# Minibinder design against a Bacillaceae sporulation protein

The target, a sporulation protein from Bacillaceae or possibly one domain of it: MWKEFLSSIGFGSAKVETVIAKEVYKPGDTIKGVVKIHGGNTEQTINKITLSLYTSLEETRDDSDFSFIDEECRHVELGNIGTIHPGEQRSIPIQIPLSANHPITKGNLKTFLRTSLGIPQAVNTTSEDEIIIS

The starting binder: SLKQYARMFDIFFDALEQVAAQISEEDLEEVKALRAEMKAKAKTEDDYWNFIQQVARYIDYYRAKRDAKRAQ

Structure prediction before any mutation:
């Protein structure tokens, strides 16, 4: 009842964290890491894990106003996750290759890895990590 | 860094121990022994990464074992 409503807006839902092997990479490297899932207050089914590697360019439009131009570079979906119980920990190894032409982190251009849990009938749980390309 | 690979190794084994504990004390003790053995052998980042992939398969195996026991 109220617990189901709170879960639908993200309260008590499973959480996701991504741990990567290093913070700095060269174009053409492979990002190796782990997605850690921690079960929330209720049992939830996770349809998939989505990993989105993207660049974000901060653009100044007016004096004190900013906008962001985001471009996805890699998209990986992991299926067959299943049900996660309250308090359960789940760990999944990941590998994401960088293009040999992936842009260098420089000034207002940054690279992020976004990890999302696809949970039916609920707000997706996400985690985001900056990755330095040099 | 080797430190981050060791952290990832620990994350995977923490998850494996959690599943094993849900099955039996004997399974948990076997997993703890395996953890100590792999840690002692891990010398390089590649060692850790190879072990992590093996542990991921063990997690799948133990989850299936737990689920089979619960269905009895």
């Amino acid at each position: 009842m109220w617990k189901e409503f709170l879960s639908s807006i993200g309260f008590g839902s499973a959480k996701v964290e991504t741990v990567i092997a290093k913070e700095v990479y060269k174009p053409g490297d492979t990002i190796k890491g782990v997605v850690k899932i921690h079960g929330g207050n209720t049992e939830q089914t996770i349809n998939k894990i989505t990993l989105s590697l993207y660049t974000s360019l901060e653009e100044t439009r007016d004096d004190s106003d900013f906008s962001f131009i985001d471009e996805e570079c890699r998209h990986v979906e992991l299926g067959n996750i299943g049900t996660i119980h309250p308090g359960e920990q789940r760990s999944i190894p990941i590998q994401i290759p960088l293009s040999a032409n992936h842009p260098i982190t420089k000034g207002n251009l940054k690279t992020f890895l976004r990890t999302s849990l696809g949970i039916p009938q609920a707000v997706n749980t996400t985690s985001e990590d900056e990755i330095i390309i040099s | 860094s080797l430190k981050q690979y060791a952290r990832m190794f620990d994350i995977f084994f923490d998850a494996l121990e959690q599943v094993a504990a849900q099955i039996s004390e004997e399974d948990l003790e076997e997993v703890k022994a395996l953890r100590a053995e792999m840690k002692a052998k891990a010398k390089t980042e590649d060692d850790y990464w190879n072990f992590i992939q093996q542990v991921a398969r063990y997690i799948d195996y133990y989850r299936a074992k737990r689920d089979a026991k619960r269905a009895q």

All structures and changes in binding described here were computed, and none was measured.

## Round 1: Arg63Thr

Taken alone, Arg63Thr was predicted to bind less tightly than its parent, the starting design. In the binder's helix 3, Arg63 had formed a salt bridge with target Glu88 and lain against target Arg90 despite their like charges. The variant could not be placed confidently, so its contacts were unknown. Short, uncharged threonine probably could not supply the reach or the charge pairing. Arginine stayed.

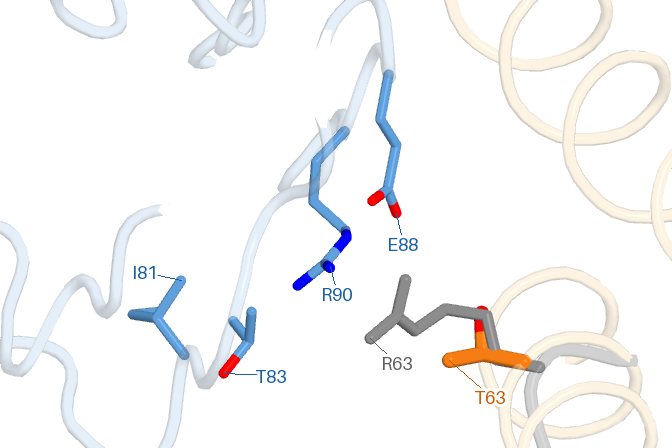
Arg63Thr near target Ile81, Thr83, Glu88 and Arg90, with the old side chain gray, the new one orange and target residues blue. These views use one predicted model apiece and draw its polar contacts as dashes; the discussion ignores those that don't recur across predictions.

## Round 2: Arg57Pro

With Arg57Pro, predicted engagement with the target intensified. Neither side chain at this helix 3 position made a lasting target contact, but helix 1 changed its fit. Binder Ile11 gained a backbone hydrogen bond to target Ser91, and binder Ala15 met target Gln89 and Arg90. Meanwhile, binder Ile11 and Phe12 left target Val34, and Phe12 also left Ile92. Proline tends to bend or disrupt helices, so it may have acted by adjusting the binder's shape. This variant became the parent.

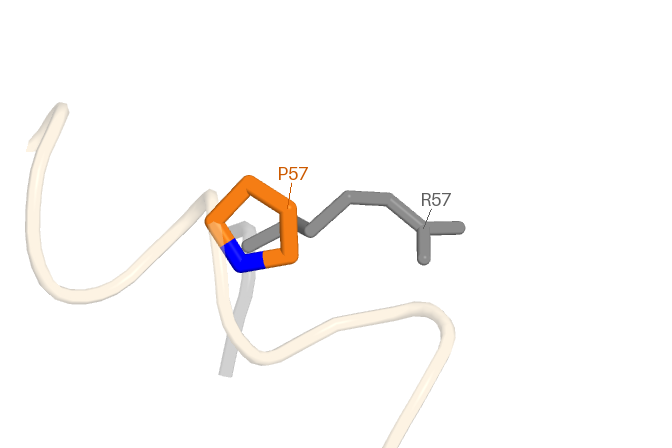
Arg57Pro, with no target residue close enough to be drawn.

## Round 3: Tyr5Arg

The complex bearing Tyr5Arg was predicted to be far looser than the parent's. Binder Tyr5, early in helix 1, had rested against Ala21 in a target loop. With arginine, no reliable binding arrangement emerged. An aromatic ring offers a broad surface to alanine's methyl group, and a flexible, charged chain was presumably a poor substitute. Tyrosine was retained.

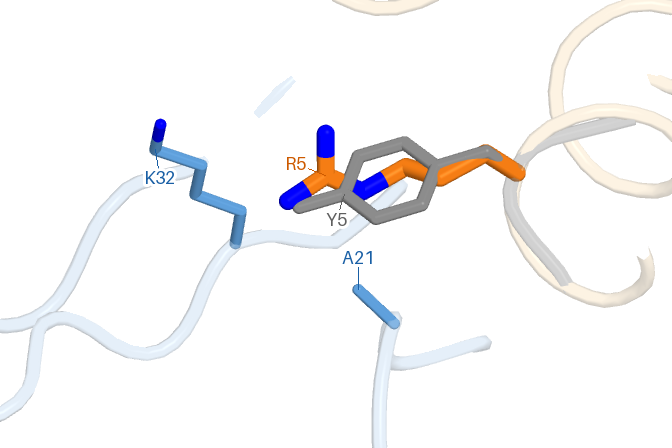
Tyr5Arg laid onto the parent's pose, beside target Ala21 and Lys32.

## Round 4: Ile52Leu

Ile52Leu appeared to impair modelled binding. Both side chains reached from the binder's helix 3 to target Pro93. Elsewhere, however, binder Ile11 lost its hydrogen bond to target Ser91, binder Trp49 left target Gly33, and binder Arg66 drew away from the like-charged target Arg90. Leucine is as large as isoleucine but branches farther from the backbone, which may have been enough to disturb the fit. The parent stood.

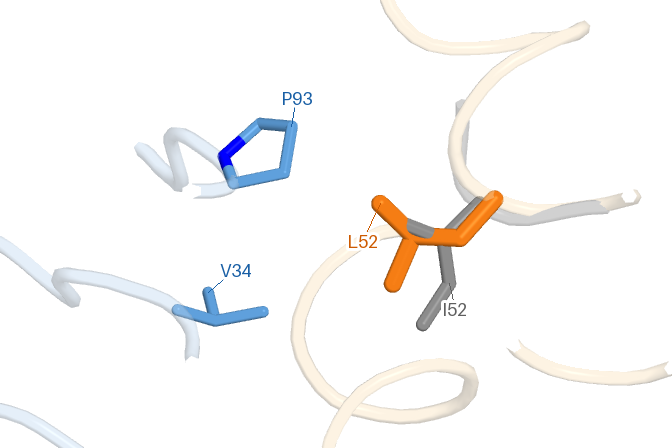
Ile52Leu beside target Val34 and Pro93.

## Round 5: Met8Val

For Met8Val, the computed verdict was a large loss. From helix 1, binder Met8 had spanned target Val19, Ala21, Gly33 and Val34, a patch of small, nonpolar residues. The variant's position on the target was uncertain. Valine is also hydrophobic, but it probably lacked the length and flexibility to cover this patch, and it favors helices less than methionine does. The replacement was dropped.

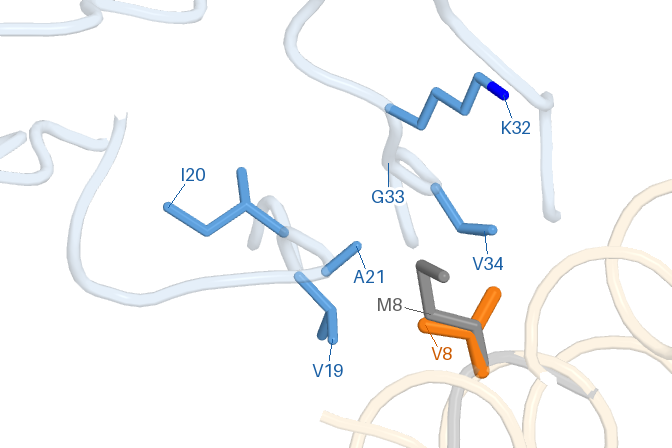
Met8Val laid onto the parent's pose, among target Val19, Ile20, Ala21, Lys32, Gly33 and Val34.

## Round 6: Ile11Lys

On its own, Ile11Lys was expected to bind far less tightly than the parent. Binder Ile11, in helix 1, had nestled against target Val19 and Lys36 while its backbone bonded to target Ser91. The model found no dependable placement for the variant. Lysine likely spoiled a hydrophobic contact, and its charge beside target Lys36 may have added to the cost. Isoleucine remained.

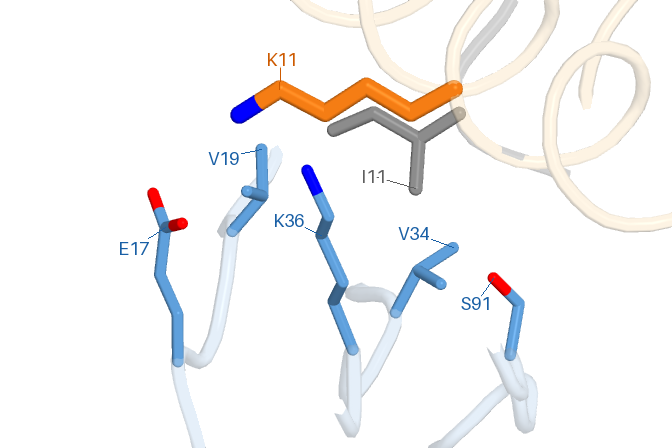
Ile11Lys laid onto the parent's pose, near target Glu17, Val19, Val34, Lys36 and Ser91.

## Round 7: Arg70Glu

The Arg70Glu variant's predicted engagement held about steady. Near the end of helix 3, binder Arg70 had hydrogen-bonded to target His85, which glutamate only grazed. Binder Arg63 also lost a hydrogen bond to the backbone of target Ile81, while binder Arg66 moved away from target Arg90. Tolerance of a charge reversal suggested that this peripheral position contributed little. The parent was kept.

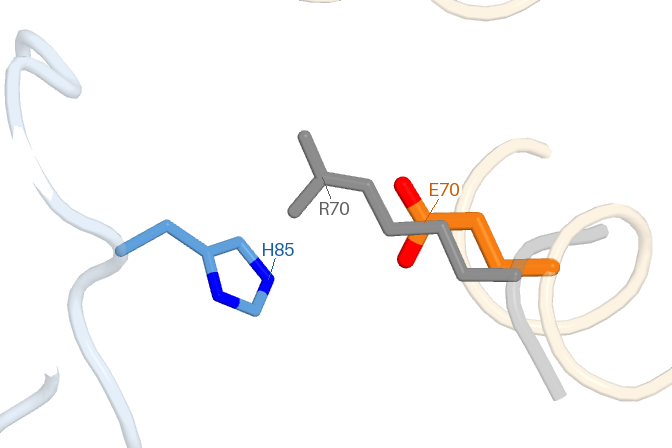
Arg70Glu beside target His85.

## Round 8: Gln18Lys

With Gln18Lys, the modelled complex was looser than the parent's. Binder Gln18, in helix 1, had hydrogen-bonded to the backbone of target Gly87 and Gln89 and lain against Glu88 and Gln89. The variant yielded no trustworthy arrangement. Glutamine's amide can both donate and accept hydrogen bonds, whereas lysine only donates, and any attraction to target Glu88 apparently did not compensate. Glutamine stayed.

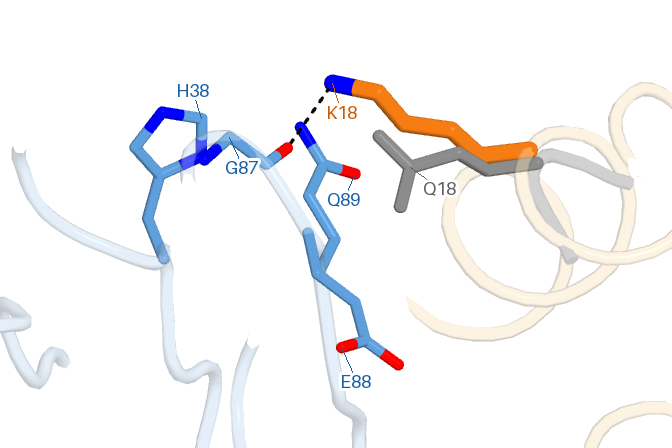
Gln18Lys near target His38, Gly87, Glu88 and Gln89.

## Round 9: Ala56Gly

Ala56Gly appeared to weaken predicted binding. Binder Ala56, in helix 3, had touched target Pro93, and glycine kept no stable contact. Binder Ile52 also left Pro93, Ile11 lost its bond to target Ser91, and Ala15 left target Arg90, although binder Phe12 regained target Val34 and Ile92. Removing a methyl group probably cost both a snug contact and some helix stability. The replacement was not kept.

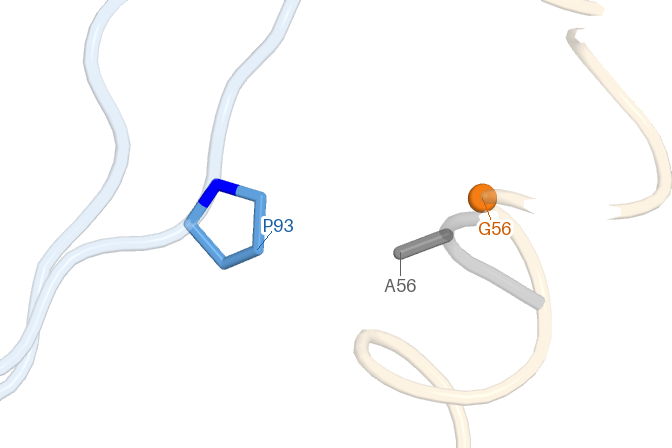
Ala56Gly beside target Pro93.

## Round 10: Arg7Glu

Arg7Glu came out as a predicted loss. Binder Arg7, in helix 1, had made a salt bridge with target Glu17 and leaned on target Val19. How the variant would sit was unclear, but glutamate would bring a negative charge toward another, likely turning attraction into repulsion. Unlike the reversal at binder position 70, this one removed a charge pair. Arginine was retained.

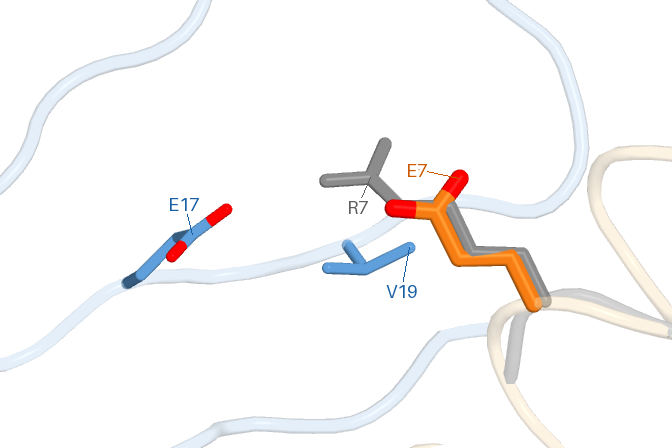
Arg7Glu near target Glu17 and Val19.

## Round 11: Trp49Tyr

By itself, Trp49Tyr was predicted to bind much less tightly than the parent. Binder Trp49, in helix 3, had covered target Lys32, Gly33, Pro93 and Gln95, spanning two strands. The tyrosine variant could not be positioned with confidence. Aromatic character alone seemed insufficient, perhaps because a single ring could not cover the surface that tryptophan's fused rings did. The parent stood.

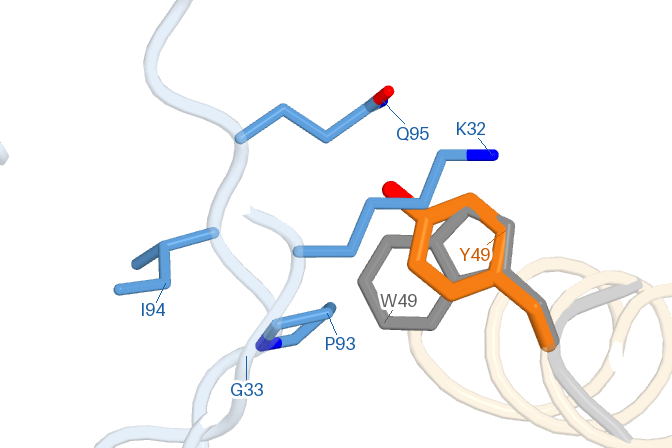
Trp49Tyr laid onto the parent's pose, among target Lys32, Gly33, Pro93, Ile94 and Gln95.

## Round 12: Ile11Asn

With Ile11Asn, predicted engagement faded sharply. Isoleucine's contacts with target Val19, Lys36 and Ser91 again gave way to an uncertain placement. Because neutral asparagine fared badly too, charge repulsion could not be the whole explanation at this binder position. The likelier shared cause was the loss of a branched, hydrophobic side chain against the target's strands. Isoleucine stayed.

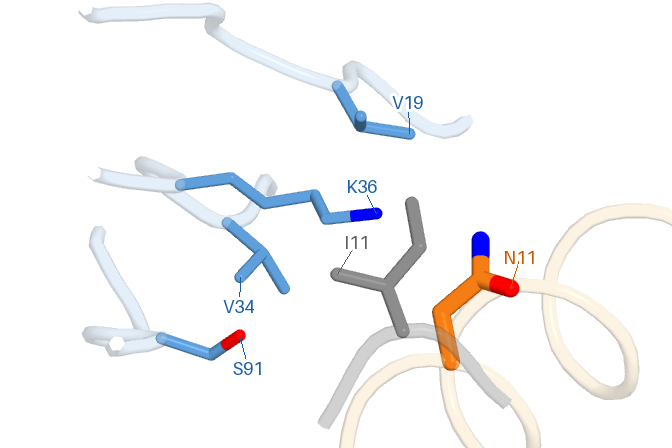
Ile11Asn near target Val19, Val34, Lys36 and Ser91.

## Round 13: Gln4Asn

The complex bearing Gln4Asn was predicted to be about as tight as the parent's. Binder Gln4, near the start of helix 1, had hydrogen-bonded to the backbone of target Ile20. The shorter asparagine bonded to the backbone of target Ala21 instead and stayed against that residue, while binder Trp49 added a contact with target Ile94. One backbone bond seemingly served as well as the other. The parent was unchanged.

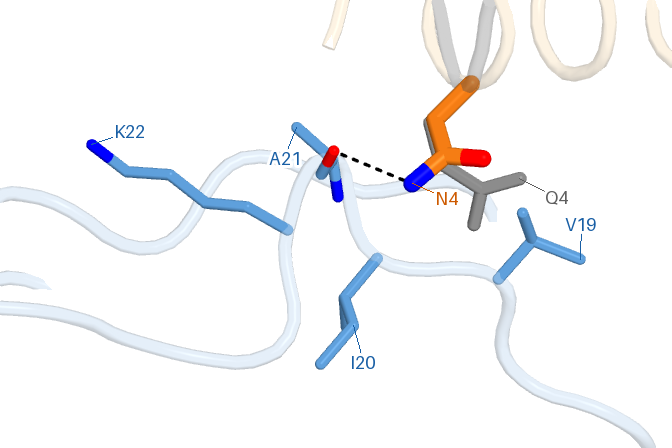
Gln4Asn beside target Val19, Ile20, Ala21 and Lys22.

## Round 14: Asp14Asn

Asp14Asn appeared to impair computed binding. Both side chains at this helix 1 position only brushed target Gln89, and the one contact lost was the hydrogen bond from binder Arg63 to the backbone of target Ile81. That bond had also vanished in round 7 without evident cost, so the contacts did not explain the result. Aspartate remained.

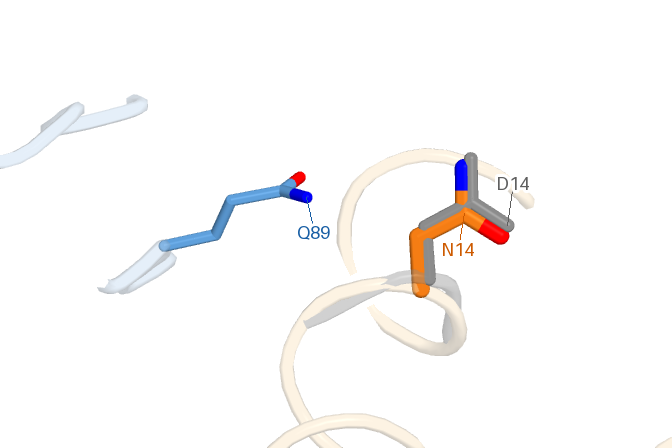
Asp14Asn beside target Gln89.

## Round 15: Ile23Val

For Ile23Val, the predicted verdict was a gain. Neither residue at this helix 1 position held a target contact. Elsewhere, binder Phe12 regained target Val34 and Ile92, and binder Asp60 formed a salt bridge with target Arg90. Binder Ala15, Ile52 and Arg63 lost contacts with target Arg90, Pro93 and Ile81, respectively. The smaller side chain may have let the helices settle differently, though no single contact clearly explained the gain. This variant, which also carried Pro57, became the parent.

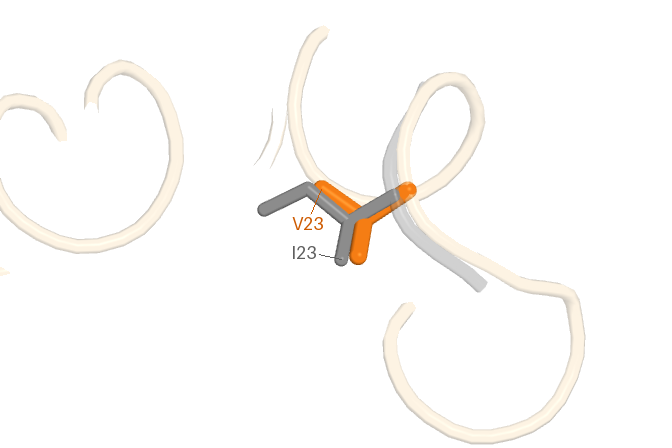
Ile23Val, with no target residue near enough to be drawn.

## Round 16: Phe12Met

Taken alone, Phe12Met was predicted to bind far more tightly than the parent. Binder Phe12, in helix 1, had lain against target Val34, Ser91, Ile92 and Pro93, and methionine kept all but Ile92. Binder Asp60 lost its salt bridge with target Arg90, and binder Arg63 lost a hydrogen bond to the backbone of target Thr83. These losses could not explain the gain; perhaps flexible methionine fitted between the strands more comfortably than a rigid ring. The variant became the parent.

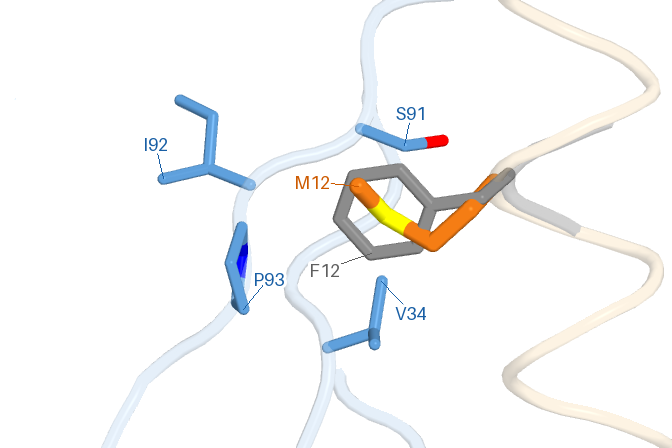
Phe12Met among target Val34, Ser91, Ile92 and Pro93.

## Round 17: Ala15Tyr

The Ala15Tyr variant's modelled engagement fell steeply. Binder Ala15, in helix 1, had touched only target Gln89. Tyrosine hydrogen-bonded to target Glu88 and Arg90 and pressed against Gln89, Arg90 and Ser91. However, binder Gln18, a turn away, lost its bond to the backbone of target Gly87 and its close fit against Gln89. The bulky ring probably crowded this stretch, costing more than its new contacts returned. Alanine stayed.

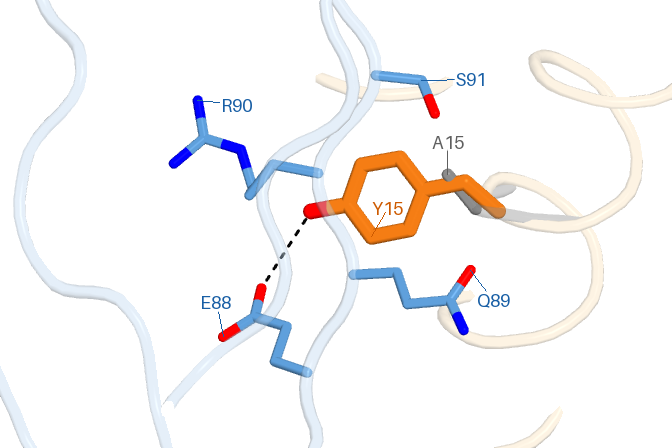
Ala15Tyr near target Glu88, Gln89, Arg90 and Ser91.

## Round 18: Gln4Asn

On the current parent, Gln4Asn gave a complex of about the same predicted tightness. As in round 13, the binder's hydrogen bond moved from the backbone of target Ile20 to that of Ala21, and the contact with Ala21 persisted. Either amide length thus seemed acceptable in both backgrounds. Glutamine was retained.

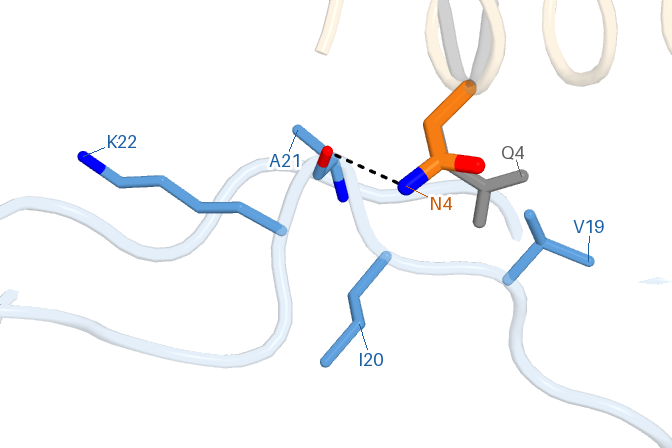
Gln4Asn near target Val19, Ile20, Ala21 and Lys22.

## Round 19: Arg70Thr

Arg70Thr appeared to have little effect on predicted binding. In this parent, binder Arg70 only skimmed target His85, and threonine made no persistent contact. Together with the glutamate result, this suggested that the end of helix 3 was largely indifferent to side-chain length and charge. The parent was kept.

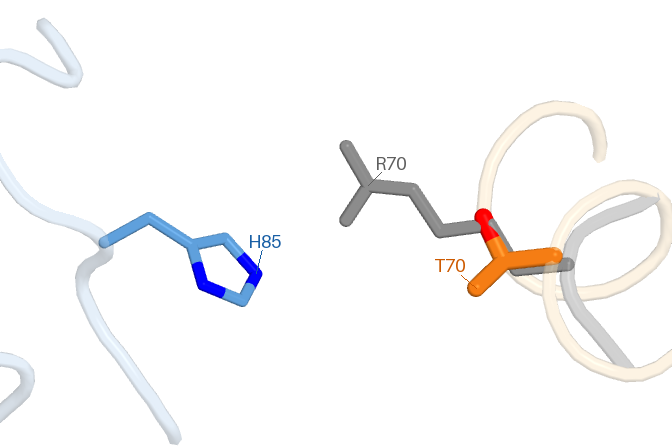
Arg70Thr beside target His85.

## What the predictions favor

The best design came from round 16 and carried Phe12Met, Ile23Val and Arg57Pro. It was predicted to bind far better than the starting design, with a confidently modelled interface.

The final binder: SLKQYARMFDIMFDALEQVAAQVSEEDLEEVKALRAEMKAKAKTEDDYWNFIQQVAPYIDYYRAKRDAKRAQ

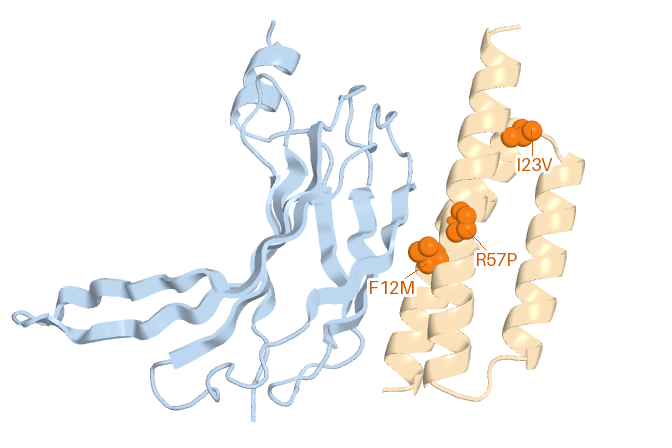
The final complex, with the target pale blue, the binder pale orange and the side chains at positions 12, 23 and 57 as orange spheres.

The predictions favored a well-fitted hydrophobic center. On helix 1, that meant long, flexible methionines at binder positions 8 and 12, covering the target from Val19 and Ala21 across Val34 to Pro93, with Ile11 against target Val19 and Tyr5 against target Ala21. Helix 3 contributed the broad rings of Trp49 over target Lys32, Gly33 and Gln95, and the methyl group of Ala56 against target Pro93. Isoleucine was preferred to leucine at binder position 52.

Around this center, the predictions favored binder Arg7 opposite target Glu17, Gln18 against the backbone of target Gly87 and Gln89, and either amide at position 4. Binder Asp14 and Arg63 also fared better than their replacements, although in the final model Arg63 bonded to the backbone of target Ile81 and binder Arg66 held the salt bridge with target Glu88. Position 70 was permissive, while Val23 and Pro57 seemed to help indirectly.

The changes to avoid, by these predictions, were polar or charged side chains at binder position 11, arginine at 5, smaller residues at 8, 49, 56 or 63, an acid at 7, lysine at 18 and a bulky ring at 15, where extra contacts did not make up for an apparently poorer fit.